The target is FabG, a putative 3-oxoacyl-[acyl-carrier-protein] reductase from Streptomyces, or possibly one domain of it. Our site is a beta strand flanked by helices rich in nonpolar side chains, and our binder is a 66-residue miniprotein.

Here is the target: MTYVAARDVLHANLLSAFLVMKHLMPLAPEPGASIVCVSSRLGMVGMPDQTLYSAAKGGLIALARGAAMEWASRNIRVNVVAPGLTATPIIEASFQRRPDPAAYRRVREDSVPLRRLAAPEEVADAVLFLACPESSDVTGAVLPVDGGYTAF

And here is the starting binder: SDIPLDPIILVEGEMTPAELRNAILRAIDITLELAKERADAGLPPRTHGIRIRRVGDRVTVEPVEP

The two are predicted to dock like this:
């Protein structure tokens, strides 16, 4: 991987996240707010050919924890949802490009303890919990939504 | 890679759980749309900020730019 390609990955996935969080902070109101960052299981564990992506997603987790500490006095909570492989249109399309899409999907599902991809709705429900007052004492947390992938 | 979805979602103000769930699903859709637009334009992906808040009697879901 070239220097320029590596820089672009880190810029797109880590520096951009920092700049977004910096931009969002002045918008947060006095009664408090919830910021939920969507990272990845690959910010928690490694996978071949994903080294810089994992570095960026791991860095996002670290940034979120730092922001949680800095913004706690303003009653702004900052938490992370770390999805595993999720059945989005882009991921579904990538399966269809494989020589045997059904077999490839089955291999990917079998790599996960719950034996399925997360639905986008399941990721959204984790974000909902961290955004709702029911999680009012939760800040700096990382919540995997990965079918148990990072638990073993 | 696992998911090309990486929004940072700011939620402010009070909403019912149903309103907020719908807003979060919309935020995910917006992020995927923006990612597709960038890919179609030959631009590298980026992290998107999404702001969810109540304005009047409506819940708004808006991308924010750094």
């Amino acid at each position: 991987m070239t220097y320029v390609a590596a820089r672009d990955v880190l810029h797109a996935n880590l520096l951009s996240a920092f700049l977004v969080m910096k931009h969002l902070m002045p918008l947060a109101p006095e009664p408090g707010a919830s910021i939920v960052c969507v990272s990845s299981r690959l910010g928690m564990v490694g996978m071949p050919d994903q080294t810089l992506y994992s570095a960026a997603k791991g860095g996002l987790i670290a940034l979120a924890r730092g922001a949680a500490m800095e913004w706690a006095s303003r009653n702004i909570r900052v938490n992370v949802v770390a999805p595993g492989l999720t059945a989005t249109p882009i991921i579904e399309a990538s399966f269809q490009r494989r020589p045997d899409p059904a077999a490839y999907r089955r291999v990917r599902e079998d790599s996960v303890p719950l034996r399925r991809l997360a639905a986008p709705e399941e990721v959204a429900d984790a974000v909902l919990f961290l955004a709702c007052p029911e999680s009012s004492d939760v800040t700096g947390a990382v919540l995997p939504v990965d079918g148990g992938y990072t638990a073993f | 890679s696992d998911i090309p979805l990486d929004p940072i979602i700011l939620v402010e103000g009070e909403m019912t759980p149903a309103e907020l769930r719908n807003a979060i699903l919309r935020a995910i859709d917006i992020t995927l749309e923006l990612a597709k637009e960038r890919a179609d334009a030959g631009l590298p992906p980026r992290t998107h900020g999404i702001r969810i808040r109540r304005v009047g009697d409506r819940v708004t879901v808006e991308p924010v730019e750094p």

The binder's first strand pairs with target residues Ser34 to Val38, while its helix lies against the target helix bearing Asp125. Every structure and binding change we'll discuss is computed, not measured. We compare each design with the parent, the best so far, and carry forward only improvements.

## Design 1: Glu65Val

We begin in the binder's tail, replacing Glu65, whose backbone hydrogen-bonds to target His23, with valine. The change is predicted to be neutral for binding. Valine only grazes His23, so that bond seems dispensable.

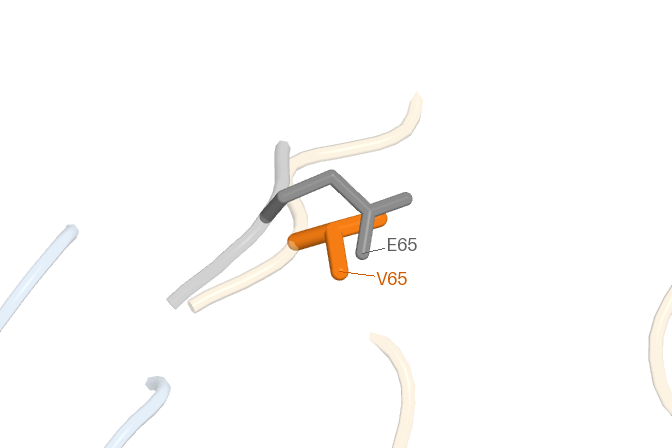
Glu65Val, with the old side chain gray and the new orange; target residues, blue in close-ups, are too distant to appear here. Each close-up shows one of several predicted models, with close polar atoms joined by dashes; the text follows the consensus of the predictions, so the two can differ.

## Design 2: Leu10Ile

On the first strand, Leu10 rests against target Leu24 and Ile35. With isoleucine there, predicted affinity probably stays level with the parent's. Both contacts survive, suggesting either isomer suits this nonpolar patch.

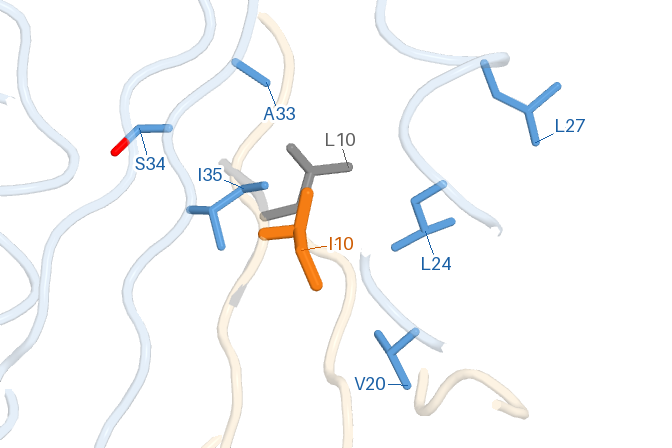
Leu10Ile among target Val20, Leu24, Leu27 and Ile35.

## Design 3: Ile9Glu and Thr47Asp

Strand residue Ile9 pairs with target Val36 through the backbone; loop residue Thr47 hydrogen-bonds to target Ala12 and Ser16 and touches Ala17. Make them glutamate and aspartate, and the modelled interaction suffers badly. No reliable pose emerges. Burying charge may be the cost, but we can't single out either swap.

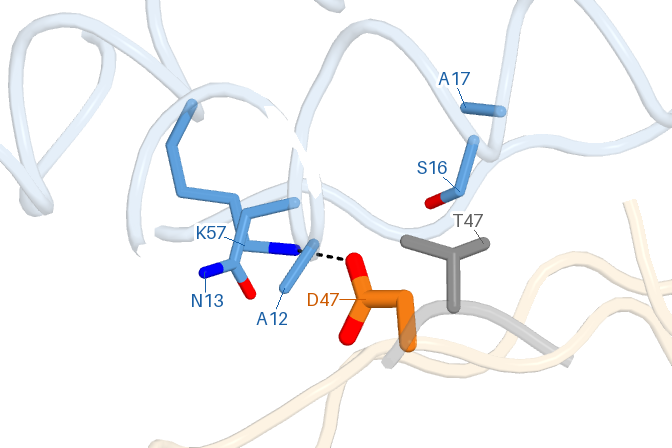
Thr47Asp near target Ala12, Asn13, Ser16, Ala17 and Lys57.

## Design 4: Ile9Trp and Arg21His

Now Ile9, opposite target Val36, becomes tryptophan, and helix residue Arg21, which salt-bridges to target Asp125 and touches Leu128, becomes histidine. The change is predicted to hurt binding severely. Tryptophan keeps the pairing and leans on Val36, while histidine reduces the bridge to a hydrogen bond. Binder Thr47 also loses contacts. Added bulk or lost charge could be responsible.

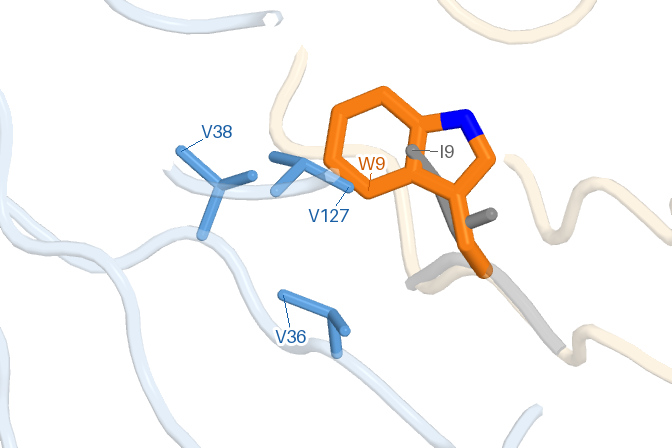
Ile9Trp beside target Val36, Val38 and Val127.

## Design 5: Arg21Asn

What if only Arg21, the partner of target Asp125, changes? The asparagine variant's predicted affinity probably sinks far below the parent's. It still touches target Leu128, but the salt bridge is gone, pointing to a need for arginine's charge and reach.

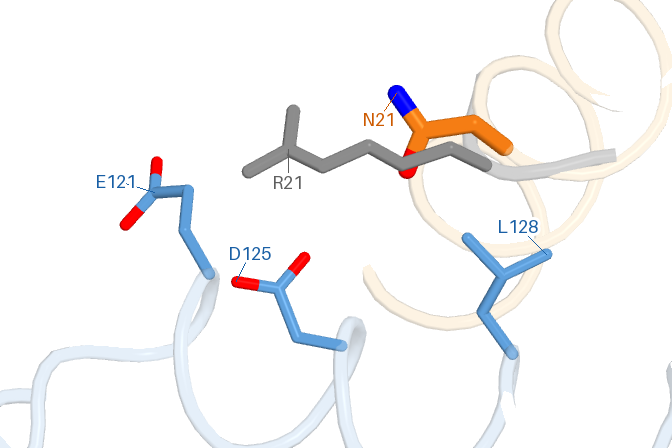
Arg21Asn facing target Glu121, Asp125 and Leu128.

## Design 6: Ile9Val

Back opposite target Val36, Ile9 becomes valine. The computed interaction suffers. Backbone pairing holds, so the contacts offer no clear explanation; perhaps the smaller side chain buries less nonpolar surface.

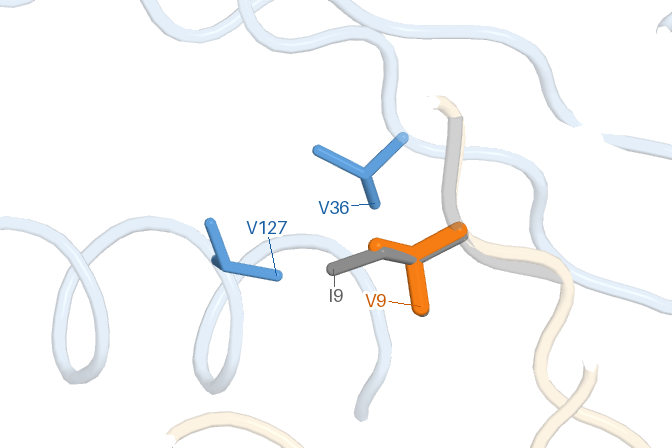
Ile9Val with target Val36 and Val127.

## Design 7: Ile3Ser and Asp6Gly

Loop residue Ile3, with no steady partner, becomes serine. Strand residue Asp6, salt-bridged to target Lys57, becomes glycine. The change is predicted to help binding, and this becomes the parent.

Serine's backbone hydrogen-bonds to target Tyr53, while glycine merely brushes target Val38 and Lys57. Flexibility may let this segment settle, though we can't apportion credit. Notice that a design can give up a salt bridge and still come out ahead.

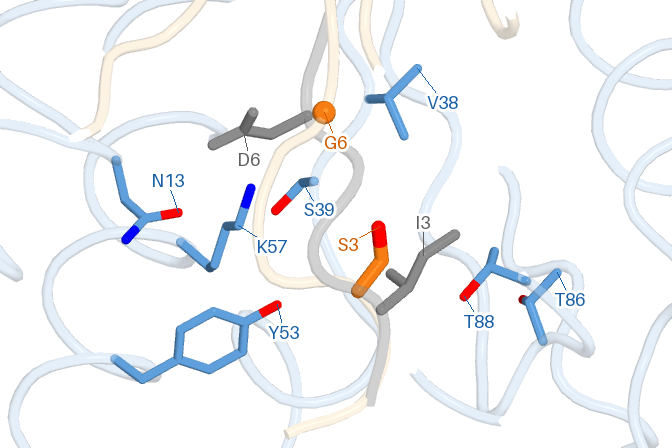
Ile3Ser and Asp6Gly near target Val38, Tyr53, Lys57 and Thr86.

## Design 8: Glu12Asp

At the strand's far end, Glu12 lies against target Pro29. Shorten it to aspartate, and expected affinity probably matches the parent's. The contact persists, so the acid's length appears unimportant.

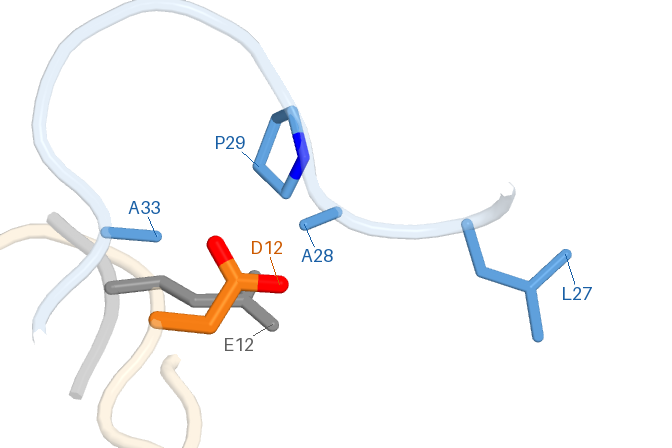
Glu12Asp beside target Leu27, Ala28, Pro29 and Ala33.

## Design 9: Val11Asn

Next door, Val11 pairs with target Ser34 and touches Ala131. With asparagine, the predicted interaction suffers greatly. Both contacts vanish, leaving a glancing touch on target Ala33, and binder Leu10 and Glu12 lose contacts too. A polar residue with little taste for strands likely frays this end.

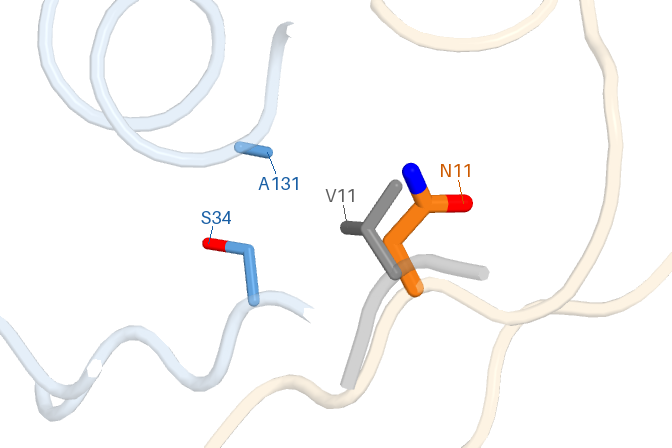
Val11Asn with target Ser34 and Ala131.

## Design 10: Ser3Tyr and Thr47Ile

In the loops, Ser3, bonded to target Tyr53, becomes tyrosine, and Thr47, bonded to target Ala12, becomes isoleucine. The change is computed to be neutral. Tyrosine leaves Tyr53 for a patch including target Val38, Pro120 and Val123, hydrogen-bonding to the backbone there. Isoleucine touches Ala12 without threonine's bonds. Gains and losses may cancel.

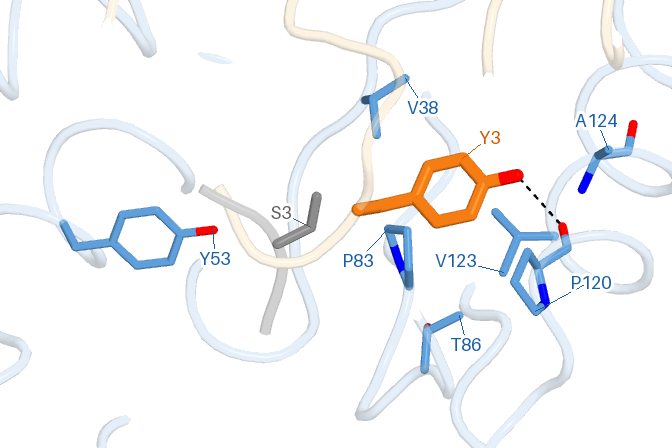
Ser3Tyr among target Val38, Tyr53, Pro83, Pro120 and Val123.

## Design 11: Ile24Ala

On the binder's helix, Ile24 nestles against target Ala124, Val127 and Leu128. The alanine variant's predicted affinity probably falls below the parent's. Alanine no longer reaches Leu128, presumably leaving a gap between the helices.

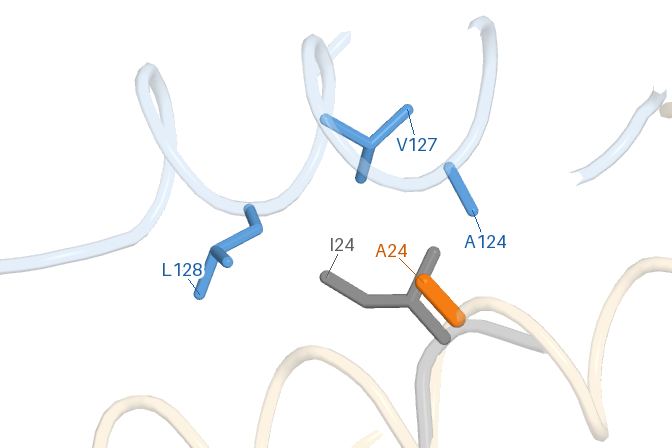
Ile24Ala facing target Ala124, Val127 and Leu128.

## Design 12: Glu12Tyr

We return to Glu12, against target Pro29, this time with tyrosine. The modelled interaction benefits, giving us a new parent. Tyrosine spreads over target Leu27, Ala28 and Pro29 and hydrogen-bonds to the backbone of target Leu24. A ring plausibly suits this nonpolar corner better than either acid.

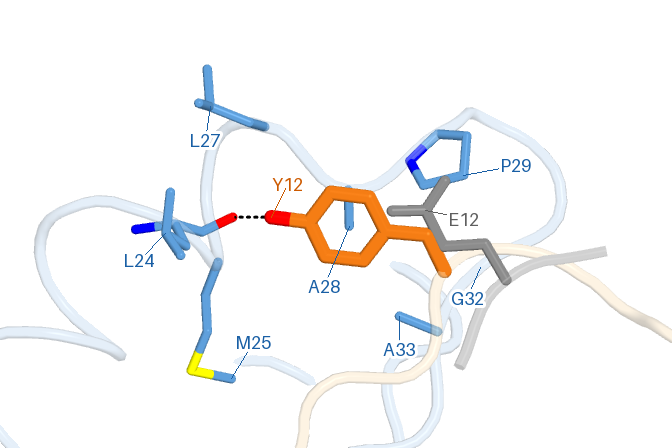
Glu12Tyr with target Leu24, Leu27, Ala28 and Pro29.

## Design 13: Glu14Tyr and Val64Lys

Loop residue Glu14, which skims target Pro133, becomes tyrosine. In the tail, Val64, resting on target Val20 and Leu24, becomes lysine. The change is predicted to be neutral. Tyrosine settles onto Pro133 and lysine keeps only Leu24, possibly an even trade.

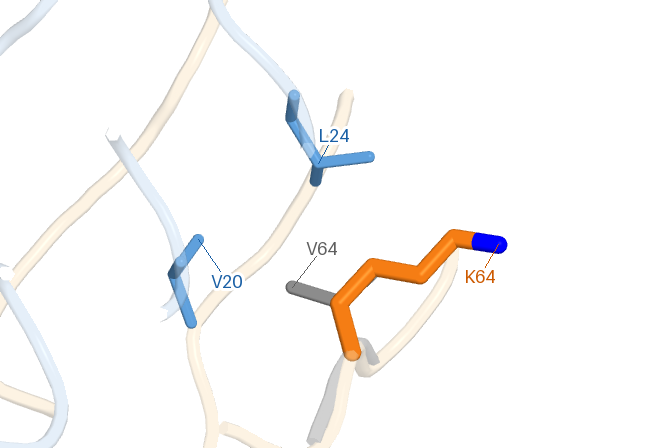
Val64Lys near target Val20 and Leu24.

## Design 14: Ile28Met

Helix residue Ile28 meets target Pro120 and Ala124. The methionine variant's computed affinity probably stays level with the parent's. Methionine also reaches target Val123, but packing lost elsewhere may offset that.

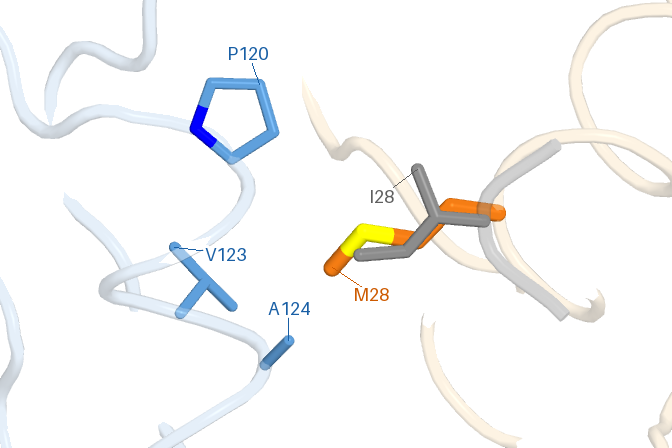
Ile28Met against target Pro120, Val123 and Ala124.

## Design 15: Pro7Met

Strand residue Pro7 touches target Ala17 and pairs with Val38. With methionine, the predicted interaction benefits, and we carry this design forward.

Methionine keeps the pairing and now packs against Val38. The pose shifts: binder Leu5, Ile8 and Leu10 gain nonpolar contacts, while Asp2 and Pro4 lose some of theirs. Removing proline's constraint may let the strand seat better.

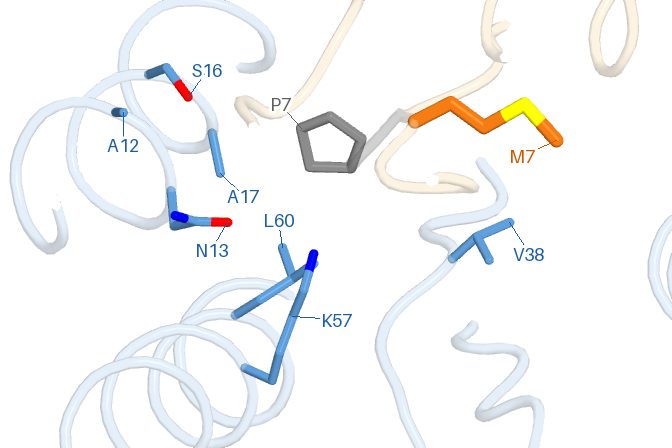
Pro7Met amid target Ala17, Val38, Lys57 and Leu60.

## Design 16: Leu5Ile and Pro17Glu

Loop residue Leu5, on target Thr86 and Val123, becomes isoleucine. Helix residue Pro17, just grazing target Leu128, becomes glutamate. The modelled interaction is essentially unaffected. Isoleucine trades Thr86 for target Val38 and Thr88, and glutamate rests on Leu128. These extra contacts apparently add little.

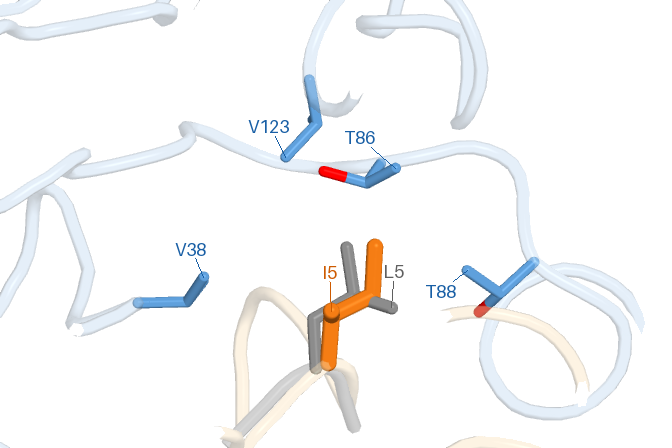
Leu5Ile near target Val38, Thr86, Thr88 and Val123.

## Design 17: Ile9Leu

Ile9, still paired with target Val36, becomes leucine. Predicted affinity probably holds at the parent's level. The pairing remains, and since valine fared worse in an earlier parent, size may matter more than branching.

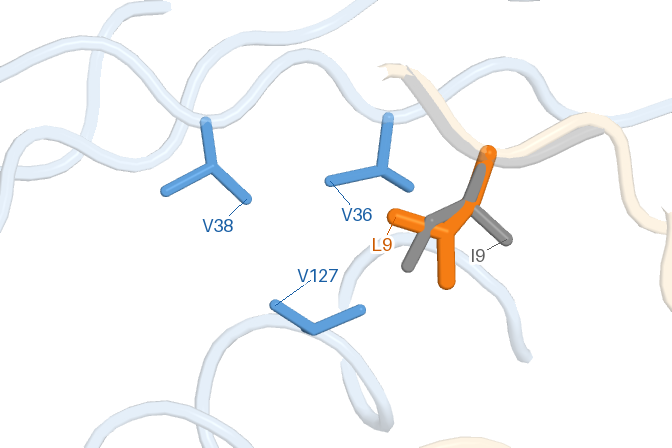
Ile9Leu beside target Val36, Val38 and Val127.

## What this target wants

The best overall is design 15, carrying Ile3Ser, Asp6Gly, Pro7Met and Glu12Tyr. It is predicted to bind far better than the start, with a confidently modelled interface.

Here is its sequence: SDSPLGMIILVYGEMTPAELRNAILRAIDITLELAKERADAGLPPRTHGIRIRRVGDRVTVEPVEP

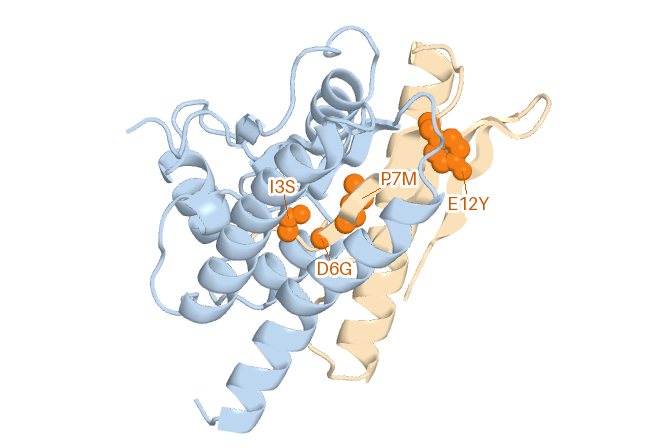
The final complex, target pale blue and binder pale orange, with side chains changed from the start as orange spheres.

So what do the predictions favor? First, a nonpolar binder strand whose positions 7, 9 and 11 pair with target Val38, Val36 and Ser34. That means methionine over proline at 7, isoleucine or leucine at 9 and 10, valine at 11, and tyrosine at 12 beside target Pro29. Serine at 3 and glycine at 6 are favored as a pair.

Second, they favor a binder helix offering Arg21 to target Asp125, with a substantial nonpolar side chain at 24.

They argue against shrinking binder positions 9 or 24, putting asparagine at 11 or 21, and combining either acids at 9 and 47 or tryptophan at 9 with histidine at 21.